# Nanobody variants against a HicA family toxin

The target is a bacterial type II toxin-antitoxin system HicA family toxin.

Target sequence: MAKLPRLKAQEAEKLLLKAGFKMVRSKGSHRIYRKGERRIIVPFHTSKTLHPKIVKQILKSIND

Starting nanobody, numbered sequentially along the chain: EVQLVESGGGVVQPGGSLRLSCAASGFTLSDDLNYWYRQAAGIERELIASINTDGDTDYVKSVKGRFTISRDNSENTMYLQMNSLRAEDTGLYYCATLRRDPSTGKIILHWGQGTLVTVSS

Folding the sequences together gives this model.
Amino acid sequence: MAKLPRLKAQEAEKLLLKAGFKMVRSKGSHRIYRKGERRIIVPFHTSKTLHPKIVKQILKSIND
Amino acid sequence: EVQLVESGGGVVQPGGSLRLSCAASGFTLSDDLNYWYRQAAGIERELIASINTDGDTDYVKSVKGRFTISRDNSENTMYLQMNSLRAEDTGLYYCATLRRDPSTGKIILHWGQGTLVTVSS
């Protein structure tokens, strides 16, 4: 079984936008994306990679 | 047809170097997120390096400073330069791309077949 990919916030944003999500608001360093009832929050802290739990949530939401 | 083909694996002594290649066809590497993974015997595949659409790179701690991922967009090929090789670097090395599967619409990892690297005395 392949391991989870690493994503930075900017890379996650590109995937979300391509999947039809729209950025609906910014709250501090967090950006909130929606597609219908689906909602994803992405933290934009520095140039570090996203926590694996957030990467899982993003891919699950894009693929559901 | 989307394909990733790794090459450049072989047998090398500790402290040596190898350069792996991953040639892509059927899509443009620079449009997607690209990765190198490796798999030692009895262990699950582990991510070791990444390069994004802007060319930014990242590495896991165990290879940082020894391995360099790069991409030649004109050749649609990415590389892994491996220096200061150690016995624990032995394994099957895979390139992977995170991209949308057009038949399902899902974003998944697409894999090559792997190239074997053996670091032995």

All structures and binding effects described here are computed, not measured.

## D31W/I107D/L109W

Under D31W/I107D/L109W, predicted binding to the target is severely impaired. In the starting design, the binder's CDR3 places I107 against target I62 and L109 against target P5, while D31 in CDR1 has no lasting contact. The variant cannot be placed reliably on the target. A charge and a bulky ring at two nonpolar contacts are plausible causes, but their effects cannot be separated. The starting design remains the incumbent.

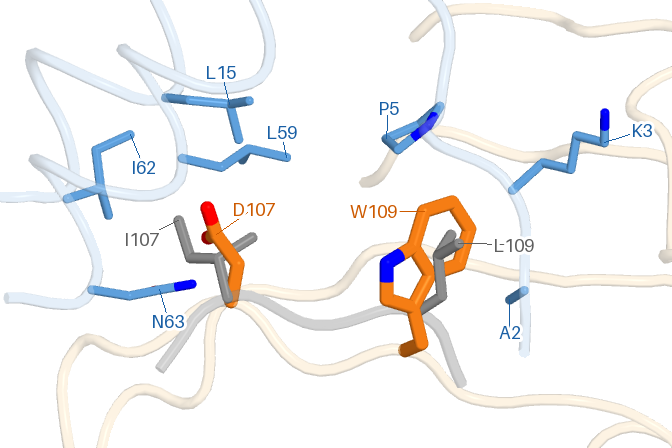
I107D and L109W overlaid on the earlier pose, with old side chains gray, new ones orange and target residues, including P5 and I62, blue. The close-ups each come from a single predicted structure, whose polar contacts are dashed; the text goes by what most predictions agree on, which may be fewer bonds.

## D54N/I107L

The sequence containing D54N/I107L is predicted to bind more tightly. In CDR2, N54 gives up the aspartate's salt bridge to target K14. In CDR3, L107 keeps the backbone hydrogen bond to target N63 and extends the packing from target I62 alone to L15, L59 and I62. Leucine branches farther from the backbone than isoleucine, which may help it fill this nonpolar helical patch. Both replacements enter the incumbent.

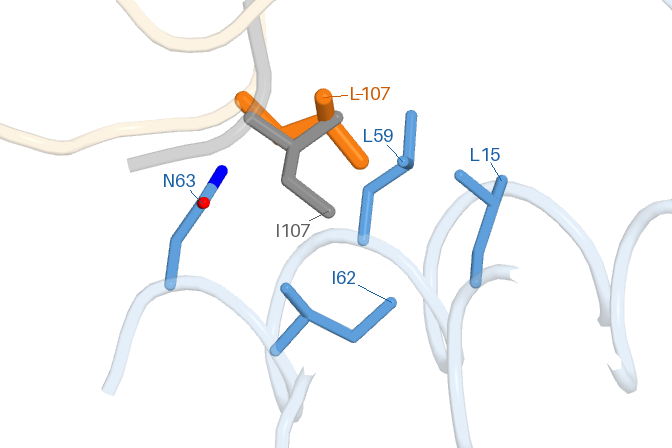
I107L beside target L15, L59, I62 and N63.

## N54D/R100P/L107I

For predicted binding, N54D/R100P/L107I is harmful. D54 restores the salt bridge to target K14, but I107 loses target L15 and L59, and P100 in CDR3 drops the arginine's faint contacts with target A19, I62 and N63. The salt bridge apparently cannot make up for the reduced packing, the proline's constraint on the loop, or both. The incumbent stays.

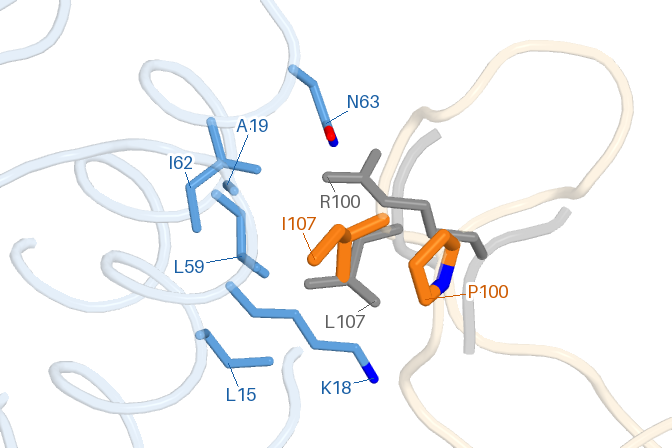
L107I and R100P with target L15, A19, L59, I62 and N63.

## L33T/Y35L/L107Y

The binder carrying L33T/Y35L/L107Y falls far short of the incumbent in predicted binding. In the incumbent's CDR1, L33 rests against target E11, and Y35 lies on target P5 and R6 while hydrogen bonding to the R6 backbone. Leucine cannot make that bond, and tyrosine at 107 brings extra bulk to the helical patch. No dependable pose emerges, so the cause remains uncertain.

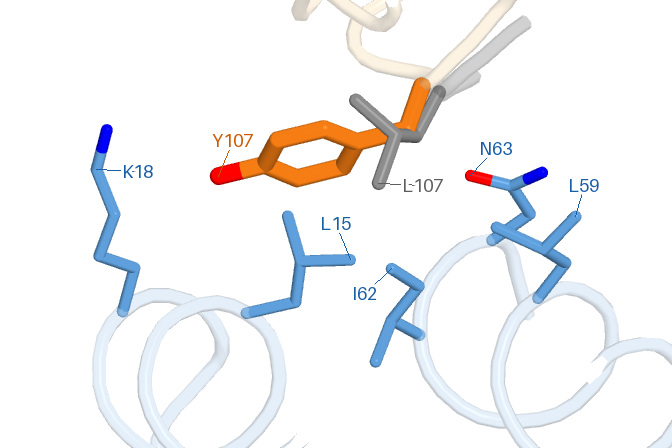
L107Y near target L15, K18, L59, I62 and N63.

## N52D/L107F

For the N52D/L107F variant, computed affinity declines sharply. N52 in CDR2 hydrogen bonds to target E11, whereas D52 sets a negative charge beside that glutamate. F107 retains target L15, I62 and the backbone bond to N63, but exchanges L59 for K18. Charge repulsion and a poorer fit of the ring may both contribute.

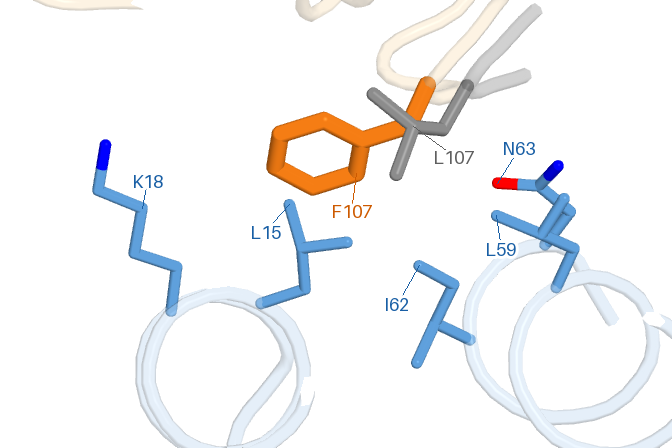
L107F with target L15, K18, L59, I62 and N63.

## Y35H/D58L

Under Y35H/D58L, modelled binding is greatly weakened. In the incumbent, D58 in CDR2 only grazes target R6, K8 and T49, so Y35 has more to lose. The shorter histidine may fail to reach the backbone of target R6, though the variant has no trustworthy pose in which to check this.

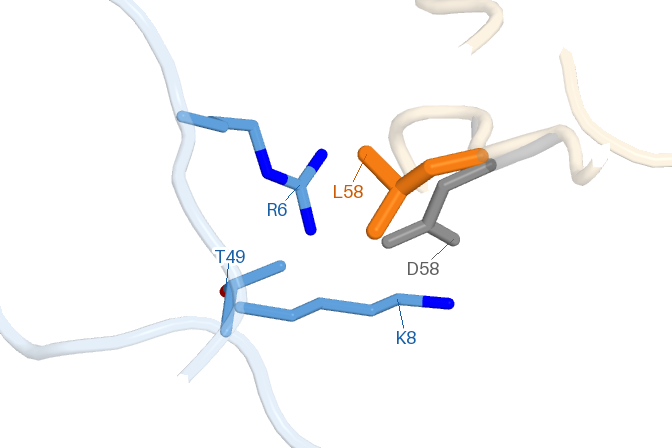
D58L overlaid on the earlier pose, near target R6, K8 and T49.

## Y35I/T57D/D58N

The sequence containing Y35I/T57D/D58N is expected to bind far more loosely. The binder's T57 and D58 make only marginal contacts around target K8, while isoleucine at 35 removes both the ring and the hydroxyl that engage target P5 and R6. That loss is the likeliest explanation, but the new contacts cannot be assigned with confidence.

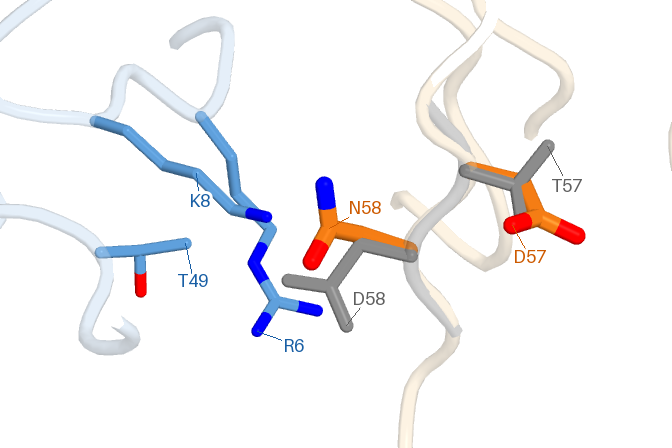
D58N and T57D overlaid on the earlier pose, beside target R6, K8 and T49.

## T53S/L107I

T53S/L107I is detrimental to predicted binding. S53 in CDR2 forms a hydrogen bond to target K14, which the threonine only brushes. I107 keeps target L15, I62 and N63 but no longer reaches L59. Again, a polar gain at target K14 seems not to offset thinner packing on the helices.

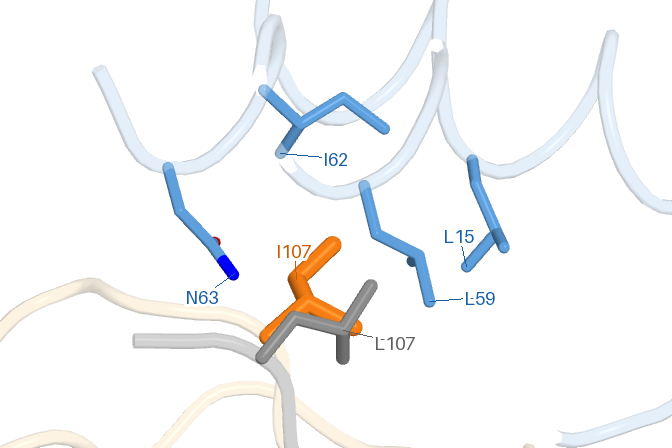
L107I beside target L15, L59, I62 and N63.

## D58Y/R99M

The binder carrying D58Y/R99M outperforms the incumbent in predicted binding. Y58 packs against target R6, where the aspartate hardly makes contact, and an aromatic ring is generally a good partner for arginine. Binder D56 also gains a salt bridge to target K8, while framework Y37 loses its hydrogen bond to the backbone of target K3. Position 99 in CDR3 has no stable contact before or after, although removing its positive charge could help indirectly. Both replacements are carried forward.

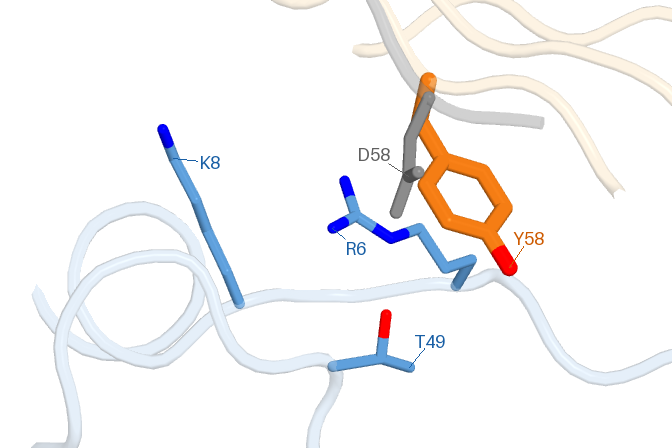
D58Y with target R6, K8 and T49.

## Y35F/S50G

For the Y35F/S50G variant, predicted affinity drops steeply. F35 still lies on target P5 but loses both the packing and the backbone hydrogen bond at target R6. G50 in CDR2 gives up a faint contact with the same arginine. Binder D56 loses its salt bridge, while Y37 regains its bond to target K3. The result suggests that the tyrosine hydroxyl matters, though glycine may also loosen CDR2.

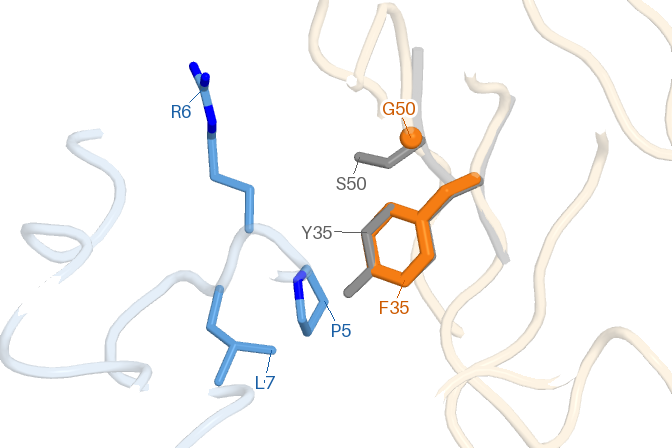
Y35F and S50G near target P5, R6 and L7.

## Y58N/L98Y

Under Y58N/L98Y, computed binding is strongly impaired. N58 removes the ring that meets target R6, and Y98 puts a larger side chain where the CDR3 leucine fits against target P5. Lost packing and crowding are reasonable guesses, but the variant settles into no reliable pose.

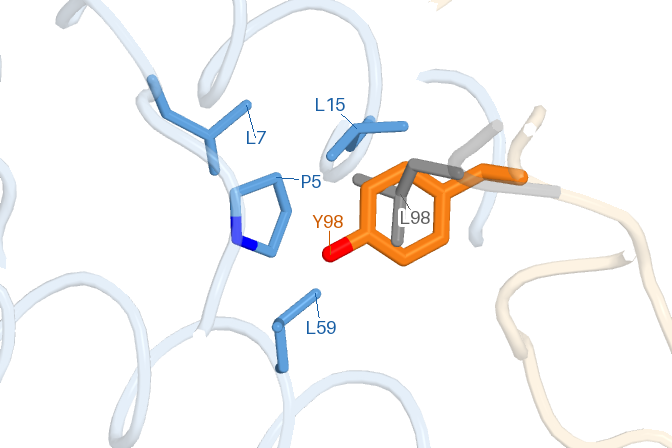
L98Y with target P5, L7, L15 and L59.

## Y58D/L107I

The sequence containing Y58D/L107I is predicted to bind much more loosely. D58 forms salt bridges with target R6 and K8, but the tyrosine's packing disappears, as does the bridge from binder D56 to target K8. I107 withdraws from target L15 and L59. The new charge pairs appear to be worth less than the contacts surrendered.

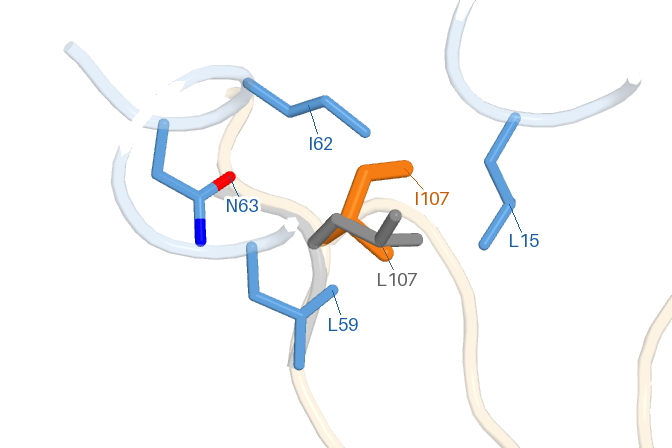
L107I near target L15, L59, I62 and N63.

## D32N/S50D/G55D

For modelled binding, D32N/S50D/G55D is beneficial. D50 turns the serine's glancing contact with target R6 into a salt bridge, adding a charge partner while Y58 stays in place. Positions 32 in CDR1 and 55 in CDR2 have no persistent contacts in either form, and binder Y37 stops packing against target K3. The salt bridge is the most direct explanation, although it is not tested alone. All three replacements join the incumbent.

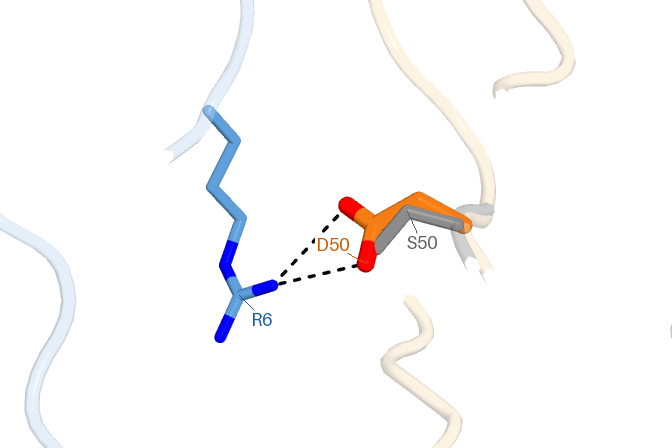
S50D beside target R6.

## N32D/Y58D/L107I

The binder carrying N32D/Y58D/L107I underperforms the incumbent by a wide margin in predicted binding. D32 makes no steady contact, D58 only skims target R6, K8 and T49, and I107 loses target L15 and L59. Binder D56 parts from target K8, and binder Y37 takes over from W111 at target K3. Reduced packing at 58 and 107 probably accounts for much of the decline.

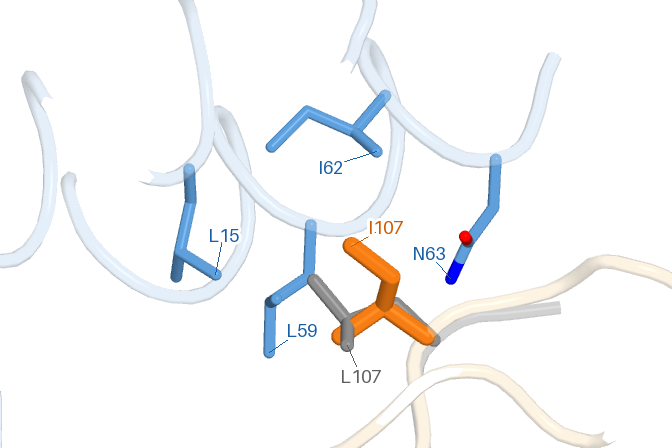
L107I with target L15, L59, I62 and N63.

## N52E/L107Y

For the N52E/L107Y variant, expected affinity falls sharply. E52 gains salt bridges to target R6 and K8, but trades the hydrogen bond to target E11 for a close approach of like charges. Y107 holds target L15, I62 and N63 and misses L59. As with N52D/L107F, an acid at 52 arrives together with a ring at 107, so either or both could be responsible.

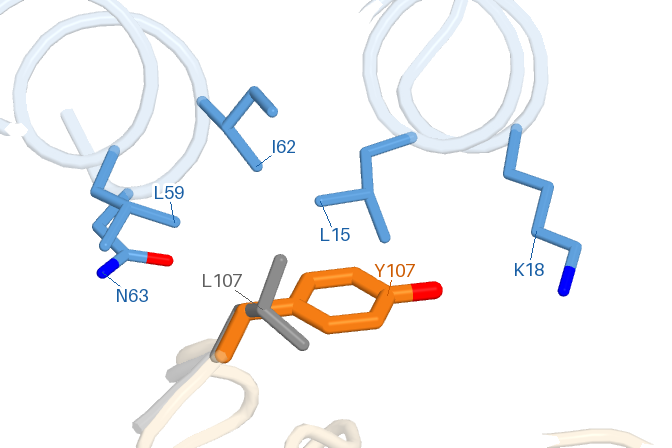
L107Y beside target L15, K18, L59, I62 and N63.

## Y58D/L107I on the D32N/S50D/G55D background

Under Y58D/L107I, now with D50 present, predicted binding is heavily impaired. D58 both packs against target R6 and forms a salt bridge with it. However, binder D56 again loses target K8, and the packing of I107 shrinks to target I62. A further acid at the arginine does not seem to compensate.

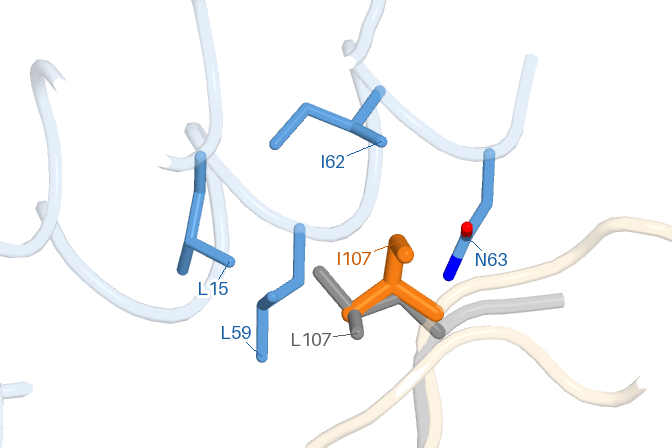
L107I next to target L15, L59, I62 and N63.

## Y58M/K106H

The sequence containing Y58M/K106H is modelled as binding more loosely. M58 contacts target R6, K8 and T49, H106 in CDR3 rests on target N63 as the lysine does, and binder Y37 regains packing against target K3. These contacts do not explain the decline.

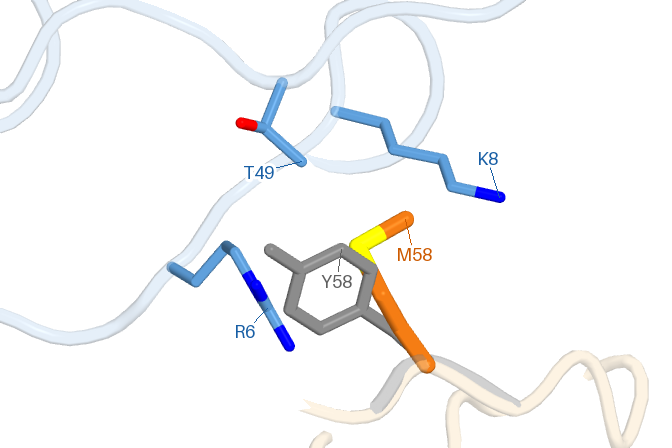
Y58M near target R6, K8 and T49.

## Y35D/L98V

Y35D/L98V is very harmful to predicted binding. Both replacements shorten side chains that enclose target P5, and aspartate cannot donate the tyrosine's hydrogen bond to the backbone of target R6. The seat for this target loop is probably disrupted, but no credible pose is available to confirm it.

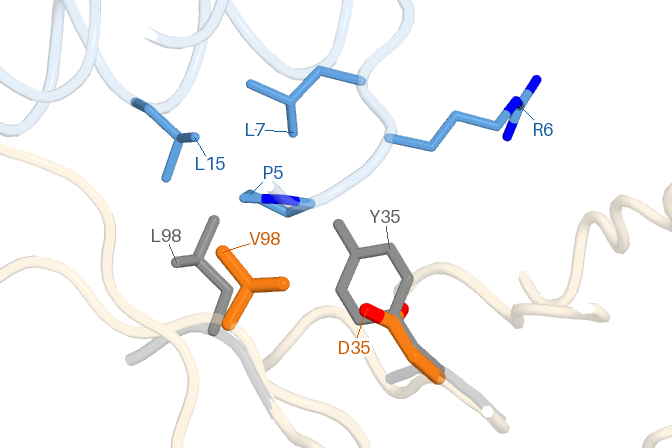
Y35D and L98V overlaid on the earlier pose, with target P5, R6, L7 and L15.

## Y35Q/N52K

The binder carrying Y35Q/N52K trails far behind the incumbent in computed binding. Q35 preserves the hydrogen bond to the backbone of target R6 but loses the packing against P5 and R6. K52 forms a salt bridge with target E11, yet binder D50 and D56 lose theirs, and Y37 loses a hydrogen bond to the backbone of target L4. The bond at 35 may be insufficient without the ring, and the lysine may also disturb the neighbouring acids. The incumbent stays.

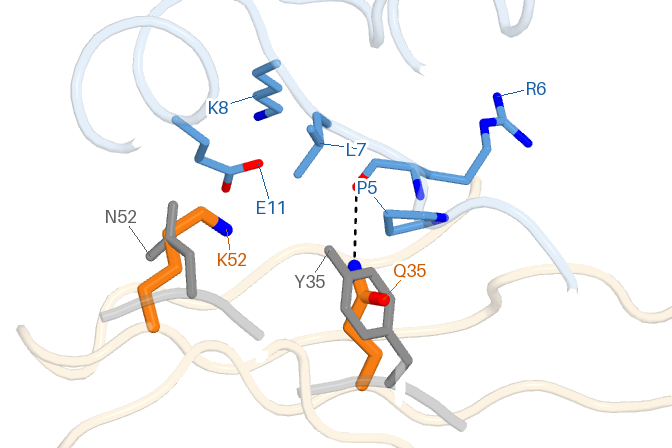
Y35Q and N52K with target P5, R6, K8 and E11.

## D32N/S50D/D54N/G55D/D58Y/R99M/I107L

The best design combines D54N/I107L, D58Y/R99M and D32N/S50D/G55D. It is predicted to bind far better than the starting nanobody, and its interface is modelled with confidence.

Final sequence: EVQLVESGGGVVQPGGSLRLSCAASGFTLSDNLNYWYRQAAGIERELIADINTNDDTYYVKSVKGRFTISRDNSENTMYLQMNSLRAEDTGLYYCATLMRDPSTGKLILHWGQGTLVTVSS

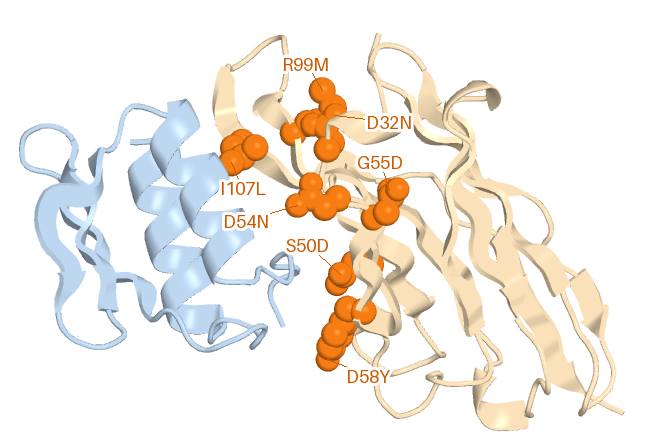
The whole final complex, with the target pale blue, the binder pale orange and side chains that differ from the start as orange spheres.

## What the target wants from a binder

The predictions favor a binder that grips the target's N-terminal loop and its nonpolar helical patch together. At the loop, binder Y35 supplies both ring packing and a hydrogen bond to the backbone of target R6. Every variant that replaces it fares much worse, though each also carries other replacements. Binder L98 and L109 add nonpolar contacts to target P5, while framework Y37, R45 and W111 hold target K3 and L4.

Around target R6, the favored arrangement is an acid at binder position 50 and an aromatic ring at 58, supported by framework L47, with D56 paired to target K8. Target E11 is served by a neutral hydrogen-bonding side chain, N52, along with packing from L33. On the helices, the predictions favor leucine at binder position 107, the only residue tried there that reaches target L15, L59 and I62 at once, while its backbone bonds to target N63.

The predictions argue against replacing binder Y35, putting an acid at 52, returning to aspartate at 58, resizing L98, or using isoleucine, aspartate or an aromatic residue at 107. These preferences are inferred from combined replacements. Across them, an added salt bridge or hydrogen bond does not improve predicted binding when packing at 35, 58 or 107 is lost alongside it.